# Mutations in an antibody Fv directed at a CdiI immunity protein

The surface covered by the binder is mostly helical, with a few loop residues, and it mixes charged, polar and hydrophobic side chains. It belongs to a CdiI immunity protein domain-containing protein from Amycolatopsis sp. WAC 04182. All structures and binding outcomes here are computed predictions, and none comes from an experiment.

Target sequence: MEGTQKFLRNYVADAGSLDELRDDAARTAAWNPRPIRAALRAIDALISDPPRDGTLSWIVEFDAGWVLDDPSDSGAIEFLYRITEVLREVLDRAQR

Starting Fv: VH: EVQLVESGGGLVQPGGSLRLSCAASEFPFRLFPYSWVRQAPGKGLEWVSVIDHKGDTYYADSVKGRFTISRDSSKNTLYLQMNSLRAEDTAVYYCARGSFYDELLYWGQGTLVTVSS VL: DIQMTQPPSPLFASVGDRVTITCRASQSIGDDLAWYQQKPGKAPKLLIYKADDLESGVPSRFSGSGSETEFTLTISSLQPDDFATYYCQQDYSLPWTFGQGTKVEIK

Predicted starting complex, target first:
């Protein structure tokens, strides 16, 4: 939970788009991929055992600063999964 | 918490069939890859098969054509259909959920399959 | 297929020892290596991924190093809970393959 919230506040809240997030994460991964790997692991843990009954969607919207298309907990999970796709792309490119 | 529980193991004669199940408690089941890994008594680990989040399946050469991995996301259940069983298939079979990087993050406790006359 | 080779078992050690377990890949796998711990009658447990990243909840006395073909798992000060078998595994390409395992036993 806390690791995901920290990532959302530090990287997602200041990004105006997924392309901005990708660029910011890519700059981080170019010199140190470890914060991006830690974020992926934190998001995995959160999706795998989410908090109950509307809490996840509220936390994600609050810390990410984004209005979710689907403001339910299911929608918050899809948003977090979308974030993981971006981060995995970034790490794959940095490894090349 | 993520829990994986295998079932369906037992004693079977060579040439026989078994179907293993792995019940997953996690949500959302469909976003992650799942593998079967086996361990013969007193031996090391051997990867058997994986189904990825897109539903694509892959198999070790030793089981290809005989084993089929599948899933039912509505029941959060992974399956391994094992046909044409051989003595060398005797092992404890683990189901495991992959991370976003393919390493095997969550494991069940395993189910024993014994292939013997 | 990529072969993963670990030293012969068992490796004898005492509580407090620094324990080093090596793993060699038959070809370069970059950093696509994981380490697992397994105790008798139990499933394996992931310790290290991407060669040197510590999995959440794993004690900091565990560390990984290496790249390409040569990898090392280190336990800086062996504890009673650490007597187990350790497997390396490449996840660089299918079929994913494991080393034979290295059993750490009490001296």
């Amino acid at each position: 939970m806390e690791g995901t919230q920290k990532f959302l506040r530090n990287y997602v809240a200041d990004a105006g788009s997924l392309d901005e997030l990708r660029d910011d994460a890519a700059r981080t991964a170019a010199w140190n991929p470890r914060p991006i790997r830690a974020a992926l692991r934190a998001i995995d843990a959160l999706i795998s055992d989410p908090p109950r009954d509307g809490t996840l969607s509220w936390i994600v919207e609050f810390d990410a600063g984004w209005v979710l298309d689907d403001p339910s907990d299911s929608g918050a999970i899809e948003f977090l999964y979308r974030i993981t796709e971006v981060l995995r792309e970034v790490l794959d490119r940095a490894q090349r | 918490e993520v829990q994986l529980v295998e079932s369906g193991g037992g004693l079977v004669q060579p040439g026989g069939s078994l179907r293993l199940s792995c019940a997953a408690s996690e949500f959302p089941f469909r976003l992650f890859p799942y593998s079967w890994v086996r361990q013969a008594p007193g031996k090391g680990l051997e990867w058997v098969s994986v189904i990825d989040h897109k539903g694509d399946t892959y198999y070790a050469d030793s089981v290809k054509g005989r084993f089929t991995i599948s899933r039912d996301s509505s029941k959060n259940t992974l399956y391994l259909q094992m046909n044409s069983l051989r003595a060398e298939d005797t092992a404890v079979y683990y189901c495991a959920r992959g991370s976003f990087y393919d390493e095997l993050l969550y494991w069940g406790q395993g189910t024993l399959v014994t292939v013997s006359s | 297929d990529i072969q993963m080779t670990q030293p012969p078992s068992p490796l004898f050690a005492s509580v407090g020892d620094r324990v080093t377990i090596t793993c060699r890949a038959s070809q370069s796998i970059g950093d696509d290596l994981a380490w697992y711990q397994q105790k008798p009658g139990k499933a394996p447990k992931l310790l290290i991924y991407k060669a040197d990243d510590l999995e959440s909840g794993v004690p900091s006395r565990f560390s990984g190093s290496g790249s390409e073909t040569e990898f090392t798992l280190t336990i800086s000060s062996l504890q009673p809970d650490d007597f187990a078998t350790y497997y390396c595994q490449q996840d660089y390409s299918l079929p994913w393959t494991f080393g034979q395992g290295t059993k750490v036993e009490i001296k």

Numbering runs sequentially along each chain and follows no antibody scheme. Binder residues are marked heavy or light. Each round mutates the reference, the best design so far, and is judged against it.

## 1. Light Tyr49Asp and Asp53Gln

Light Tyr49Asp, in the framework, and light Asp53Gln, in CDR-L2, together reduce predicted binding. Neither the starting design nor the variant is placed reliably on the target, so contacts cannot explain the loss. The starting design remains the reference.

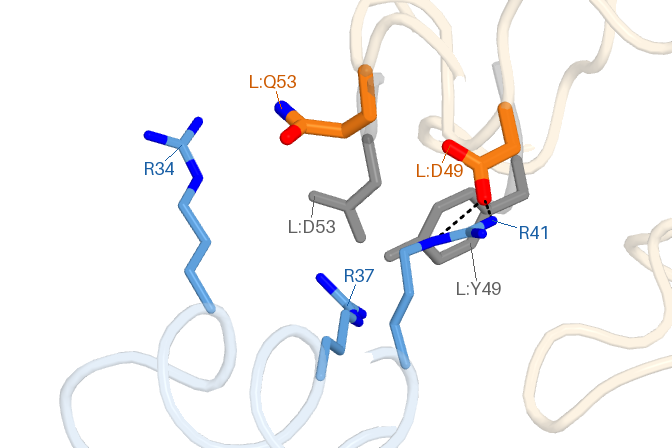
Light Tyr49Asp and Asp53Gln, with old side chains in gray, new ones in orange, and target Arg34, Arg37 and Arg41 in blue. In every panel, a dashed line is a polar contact in that particular model; some don't hold up in repeat predictions, and the text doesn't count them.

## 2. Heavy His53Tyr

With heavy His53Tyr in CDR-H2, predicted binding is essentially unchanged. The mutation offers a larger ring and a hydroxyl, but the binding mode stays uncertain, and it is not kept.

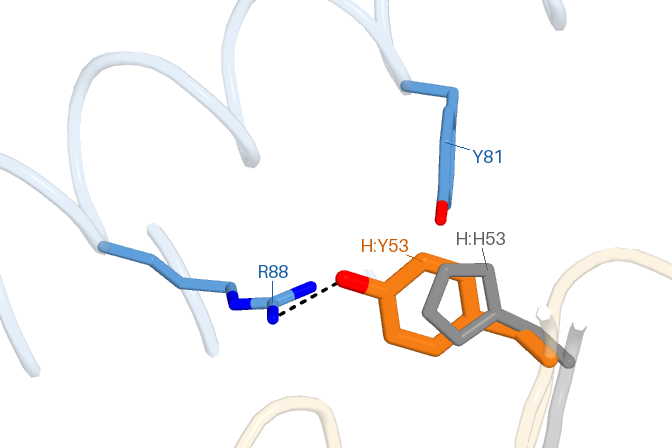
Heavy His53Tyr with target Tyr81 and Arg88.

## 3. Light Tyr49Asp

Light Tyr49Asp alone is expected to give a weaker binder. Trading this framework ring for a short acid is therefore unfavorable even without the second mutation of round 1. No dependable pose shows why, and the tyrosine stays.

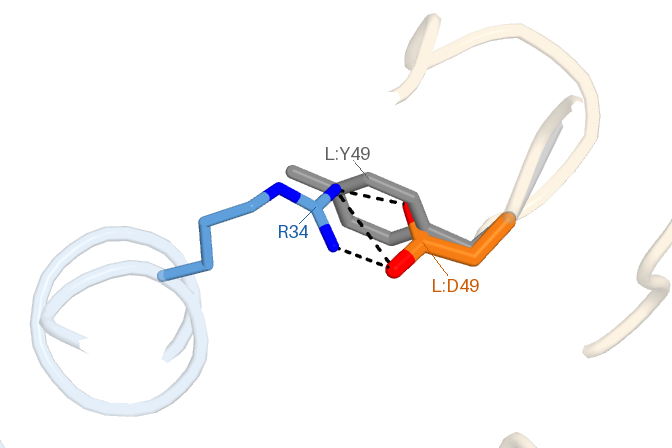
Light Tyr49Asp with target Arg34, the old binder laid onto the new pose.

## 4. Heavy Leu31Phe

Heavy Leu31Phe, in CDR-H1, improves predicted binding. Where the leucine design has no settled placement, the variant docks with heavy Phe31 against target Ile47, Ile77, Glu78 and Tyr81. A broad, flat ring probably covers this largely hydrophobic patch better than a branched leucine does. The variant becomes the reference.

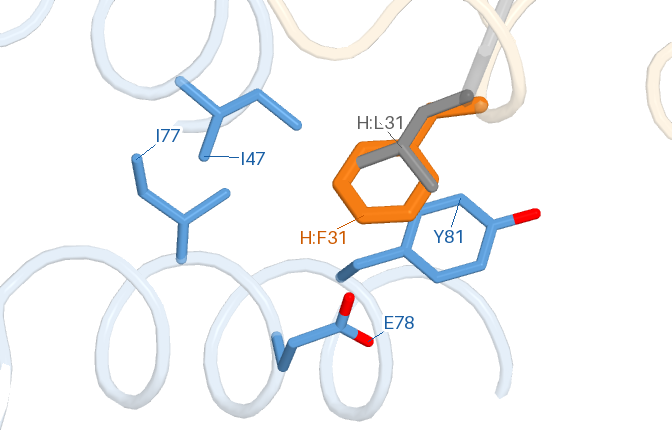
Heavy Leu31Phe with target Ile47, Ile77, Glu78 and Tyr81.

## 5. Heavy His53Asn and light Asp31Leu

Pairing heavy His53Asn with light Asp31Leu, in CDR-L1, yields a design expected to be a stronger binder. Heavy His53 only grazes target Tyr81 and Arg88, whereas the asparagine hydrogen-bonds to Tyr81. Light Asp31 has a salt bridge to target Arg37 and a hydrogen bond to Gln95, while the leucine merely brushes both.

The gain may come from the new hydrogen bond, from no longer having to strip water from an acid, or from both. This round cannot separate the two mutations, and both are carried forward.

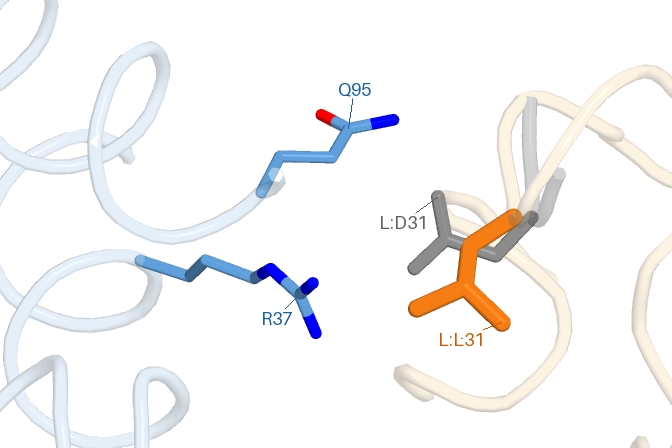
Light Asp31Leu with target Arg37 and Gln95.

## 6. Heavy Gly98Phe

Heavy Gly98Phe, in CDR-H3, leaves predicted binding about the same. The glycine has no consistent contact, and the much larger phenylalanine only just reaches target Asp44, adding little interface. The reference keeps glycine.

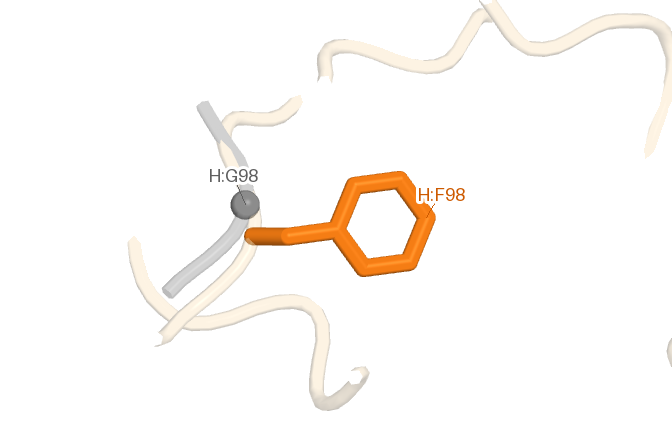
Heavy Gly98Phe, with no target residue close enough to be drawn.

## 7. Heavy Phe31Tyr and Phe32Lys

With heavy Phe31Tyr and Phe32Lys in CDR-H1, predicted binding is greatly reduced. In the reference, heavy Phe31 rests on target Ile47, Ile77 and Tyr81, and heavy Phe32 on target Asp44 and Ile47. The variant can no longer be placed with confidence.

Burying a hydroxyl and a charge beside the isoleucines is plausibly costly, even with an acid nearby for the lysine, though either mutation could dominate. Both are discarded.

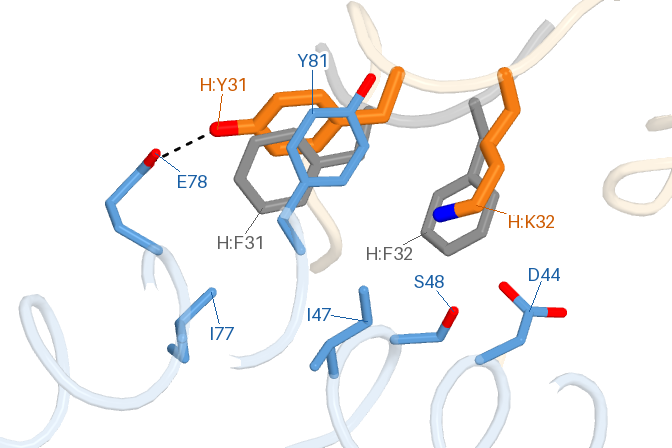
Heavy Phe31Tyr and Phe32Lys with target Asp44, Ile47, Ser48, Ile77, Glu78 and Tyr81.

## 8. Light Asp32Phe and Leu94Tyr

With light Asp32Phe in CDR-L1 and light Leu94Tyr in CDR-L3, predicted binding is improved. Light Asp32 hardly meets target Gln95, but the phenylalanine lies against Asp92, Gln95 and Arg96. Light position 94 has no lasting contact with either side chain, so the ring at 32 is the likelier contributor, although it is not tested alone.

Elsewhere, light Leu31 settles against target Gln95 and light Tyr49 against target Arg37. Heavy Phe27 replaces heavy Val2 on target Ser48, and heavy Glu1 loses a backbone hydrogen bond to target Asp49. Both mutations enter the reference.

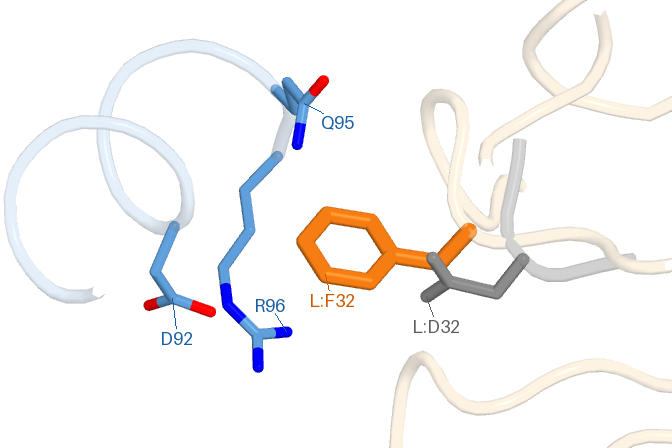
Light Asp32Phe with target Asp92, Gln95 and Arg96.

## 9. Heavy Gly98Phe

Heavy Gly98Phe, repeated on the current reference, is expected to make a stronger binder. Again the glycine has no steady partner and the ring only skims target Asp44. Heavy Phe100 loses its packing with target Ile43, as does light Tyr49 with target Arg37.

These contacts do not explain the gain. Replacing glycine may restrict CDR-H3 in a way that helps only once the mutations of round 8 are present. The phenylalanine is retained.

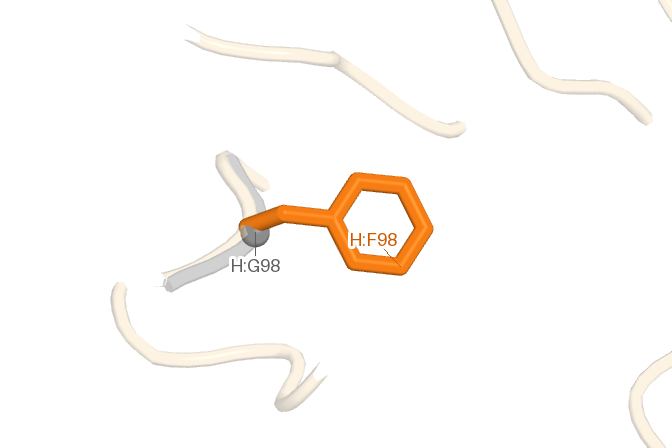
Heavy Gly98Phe, with no target residue near enough to appear.

## 10. Heavy Tyr101Lys and light Tyr49Asp

Heavy Tyr101Lys in CDR-H3, combined with light Tyr49Asp, sharply reduces predicted binding. Heavy Tyr101 lies against target Leu40, Arg88 and Leu91 and hydrogen-bonds to Asp92 and Gln95, while light Tyr49 leans on target Arg41. The variant has no reliable pose.

Lysine probably cannot replace both ring and hydroxyl, and it would put positive charge near target Arg88. However, light Tyr49Asp is unfavorable alone in round 3, so the loss may be shared. Neither is kept.

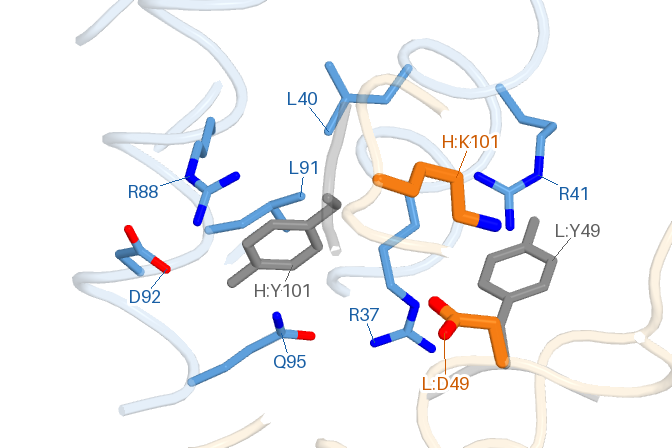
Heavy Tyr101Lys and light Tyr49Asp laid onto the earlier design's pose, with target residues including Leu40, Arg41, Arg88, Asp92 and Gln95.

## 11. Light Leu31Tyr

After light Leu31Tyr, predicted binding is roughly unchanged. The tyrosine keeps the leucine's packing with target Gln95, adds a hydrogen bond to it and reaches Arg37. Heavy Leu105 gains packing with target Arg41, but heavy Tyr101 loses its hydrogen bond to target Gln95, so the changes may cancel. The leucine stays.

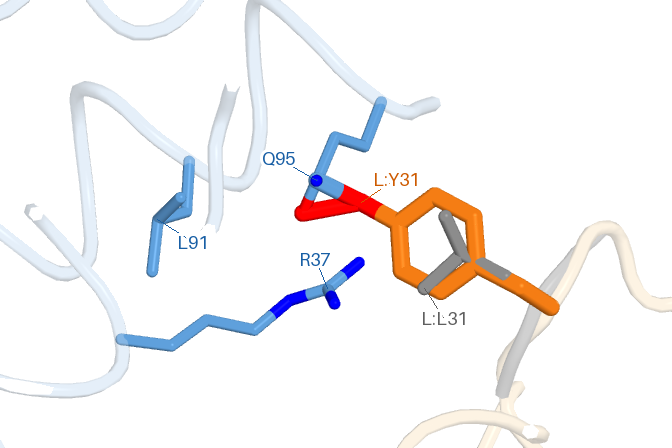
Light Leu31Tyr with target Arg37, Leu91 and Gln95.

## 12. Heavy Leu105Phe

Heavy Leu105Phe, in CDR-H3, is expected to produce a much weaker binder. The leucine makes glancing contact with target Arg41 and Asp44, and the phenylalanine makes none that persists. Packing also shifts: target Ile47 loses heavy Phe32 and gains heavy Phe31, while target Leu40 passes from heavy Tyr101 to heavy Phe100, which also gains target Ile43. Heavy Pro28 leaves target Ile77.

The lost direct contacts seem too slight for so large an effect, and the bulkier ring may instead disturb the base of the loop. The mutation is dropped.

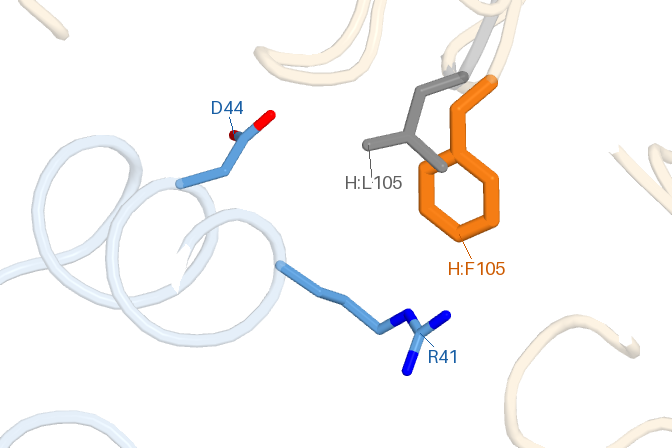
Heavy Leu105Phe with target Arg41 and Asp44.

## 13. Light Phe32Asn

Light Phe32Asn reduces predicted binding. The ring covers target Gln95 and Arg96, whereas the asparagine scarcely reaches Gln95, much like the original aspartate. Small polar residues appear too short to pack here.

Heavy Tyr101 also loses packing with target Arg88 and Leu91, and heavy Pro28 with target Ile77. Heavy Phe31 gains target Ile47, and heavy Phe100 gains target Leu40 and Ile43. The reference keeps phenylalanine.

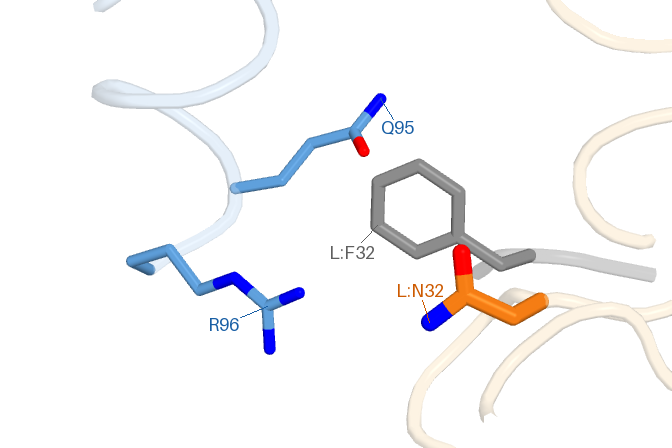
Light Phe32Asn with target Gln95 and Arg96.

## 14. Light Leu31Asp

Light Leu31Asp restores the starting residue and is expected to give a weaker binder. The salt bridge to target Arg37 returns, but packing with Gln95 is lost, and the heavy chain contacts shift as in round 13. Since leucine and tyrosine perform alike, packing against target Gln95 seems worth more than this ion pair. The leucine is retained.

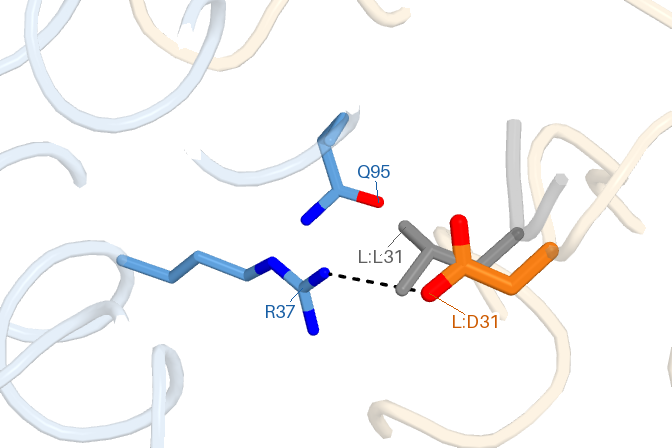
Light Leu31Asp with target Arg37 and Gln95.

## 15. Light Tyr49Lys and Tyr92Trp

When light Tyr49Lys is combined with light Tyr92Trp in CDR-L3, predicted binding is greatly reduced. In the reference, light Tyr49 rests on target Arg41, and light Tyr92 forms a backbone hydrogen bond with target Arg96. The variant's placement is uncertain.

Lysine, like aspartate before it, removes the ring at light 49, and it may also be repelled by the target's arginines. The bulk of the tryptophan could contribute too. Neither mutation is adopted.

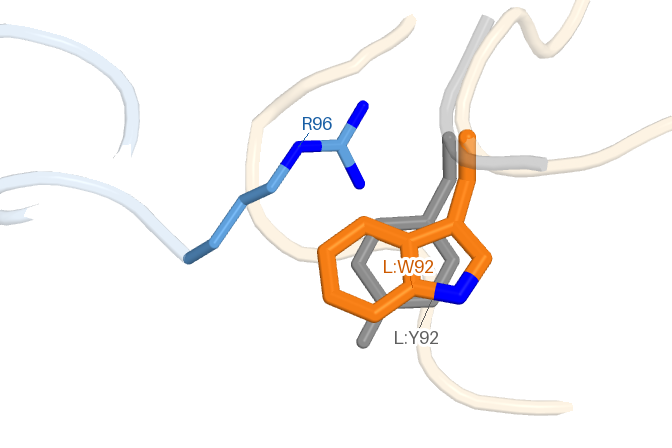
Light Tyr92Trp with target Arg96, the variant laid onto the earlier design's pose.

## The final design

The best design is the reference from round 9, carrying heavy Leu31Phe, His53Asn and Gly98Phe with light Asp31Leu, Asp32Phe and Leu94Tyr. It is expected to be a far stronger binder than the starting design, and its interface is modelled with moderate confidence.

Final Fv: VH: EVQLVESGGGLVQPGGSLRLSCAASEFPFRFFPYSWVRQAPGKGLEWVSVIDNKGDTYYADSVKGRFTISRDSSKNTLYLQMNSLRAEDTAVYYCARFSFYDELLYWGQGTLVTVSS VL: DIQMTQPPSPLFASVGDRVTITCRASQSIGLFLAWYQQKPGKAPKLLIYKADDLESGVPSRFSGSGSETEFTLTISSLQPDDFATYYCQQDYSYPWTFGQGTKVEIK

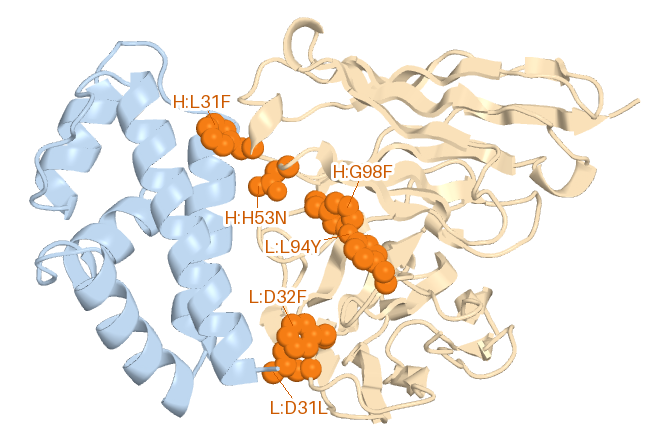
The whole final complex, with the target in pale blue, the binder in pale orange and the side chains that differ from the start as orange spheres.

## What the target wants from a binder

The predictions favor an aromatic core. Heavy Phe31, Phe32 and Phe100 cover the patch around target Ile47, Ile77 and Tyr81, and heavy Tyr101 combines packing near target Leu40 and Leu91 with hydrogen bonds. Beside target Gln95 and Arg96, they favor a ring at light 32 and an uncharged packing residue, leucine or tyrosine, at light 31. Phenylalanine at heavy 98 helps only in the later background.

Complementary charges surround this core, though none is tested alone. Light Asp52 and Asp53 pair with target Arg34 and Arg37, light Glu55 and heavy Glu103 with target Arg41, and heavy Asp102 with target Arg88. Heavy Arg30 and Arg97 meet target Glu78 and Asp44, respectively.

The predictions disfavor aspartate at light 31 or 49, asparagine at light 32 and phenylalanine at heavy 105. On the evidence of paired mutations only, they also argue against replacing interface rings with lysine.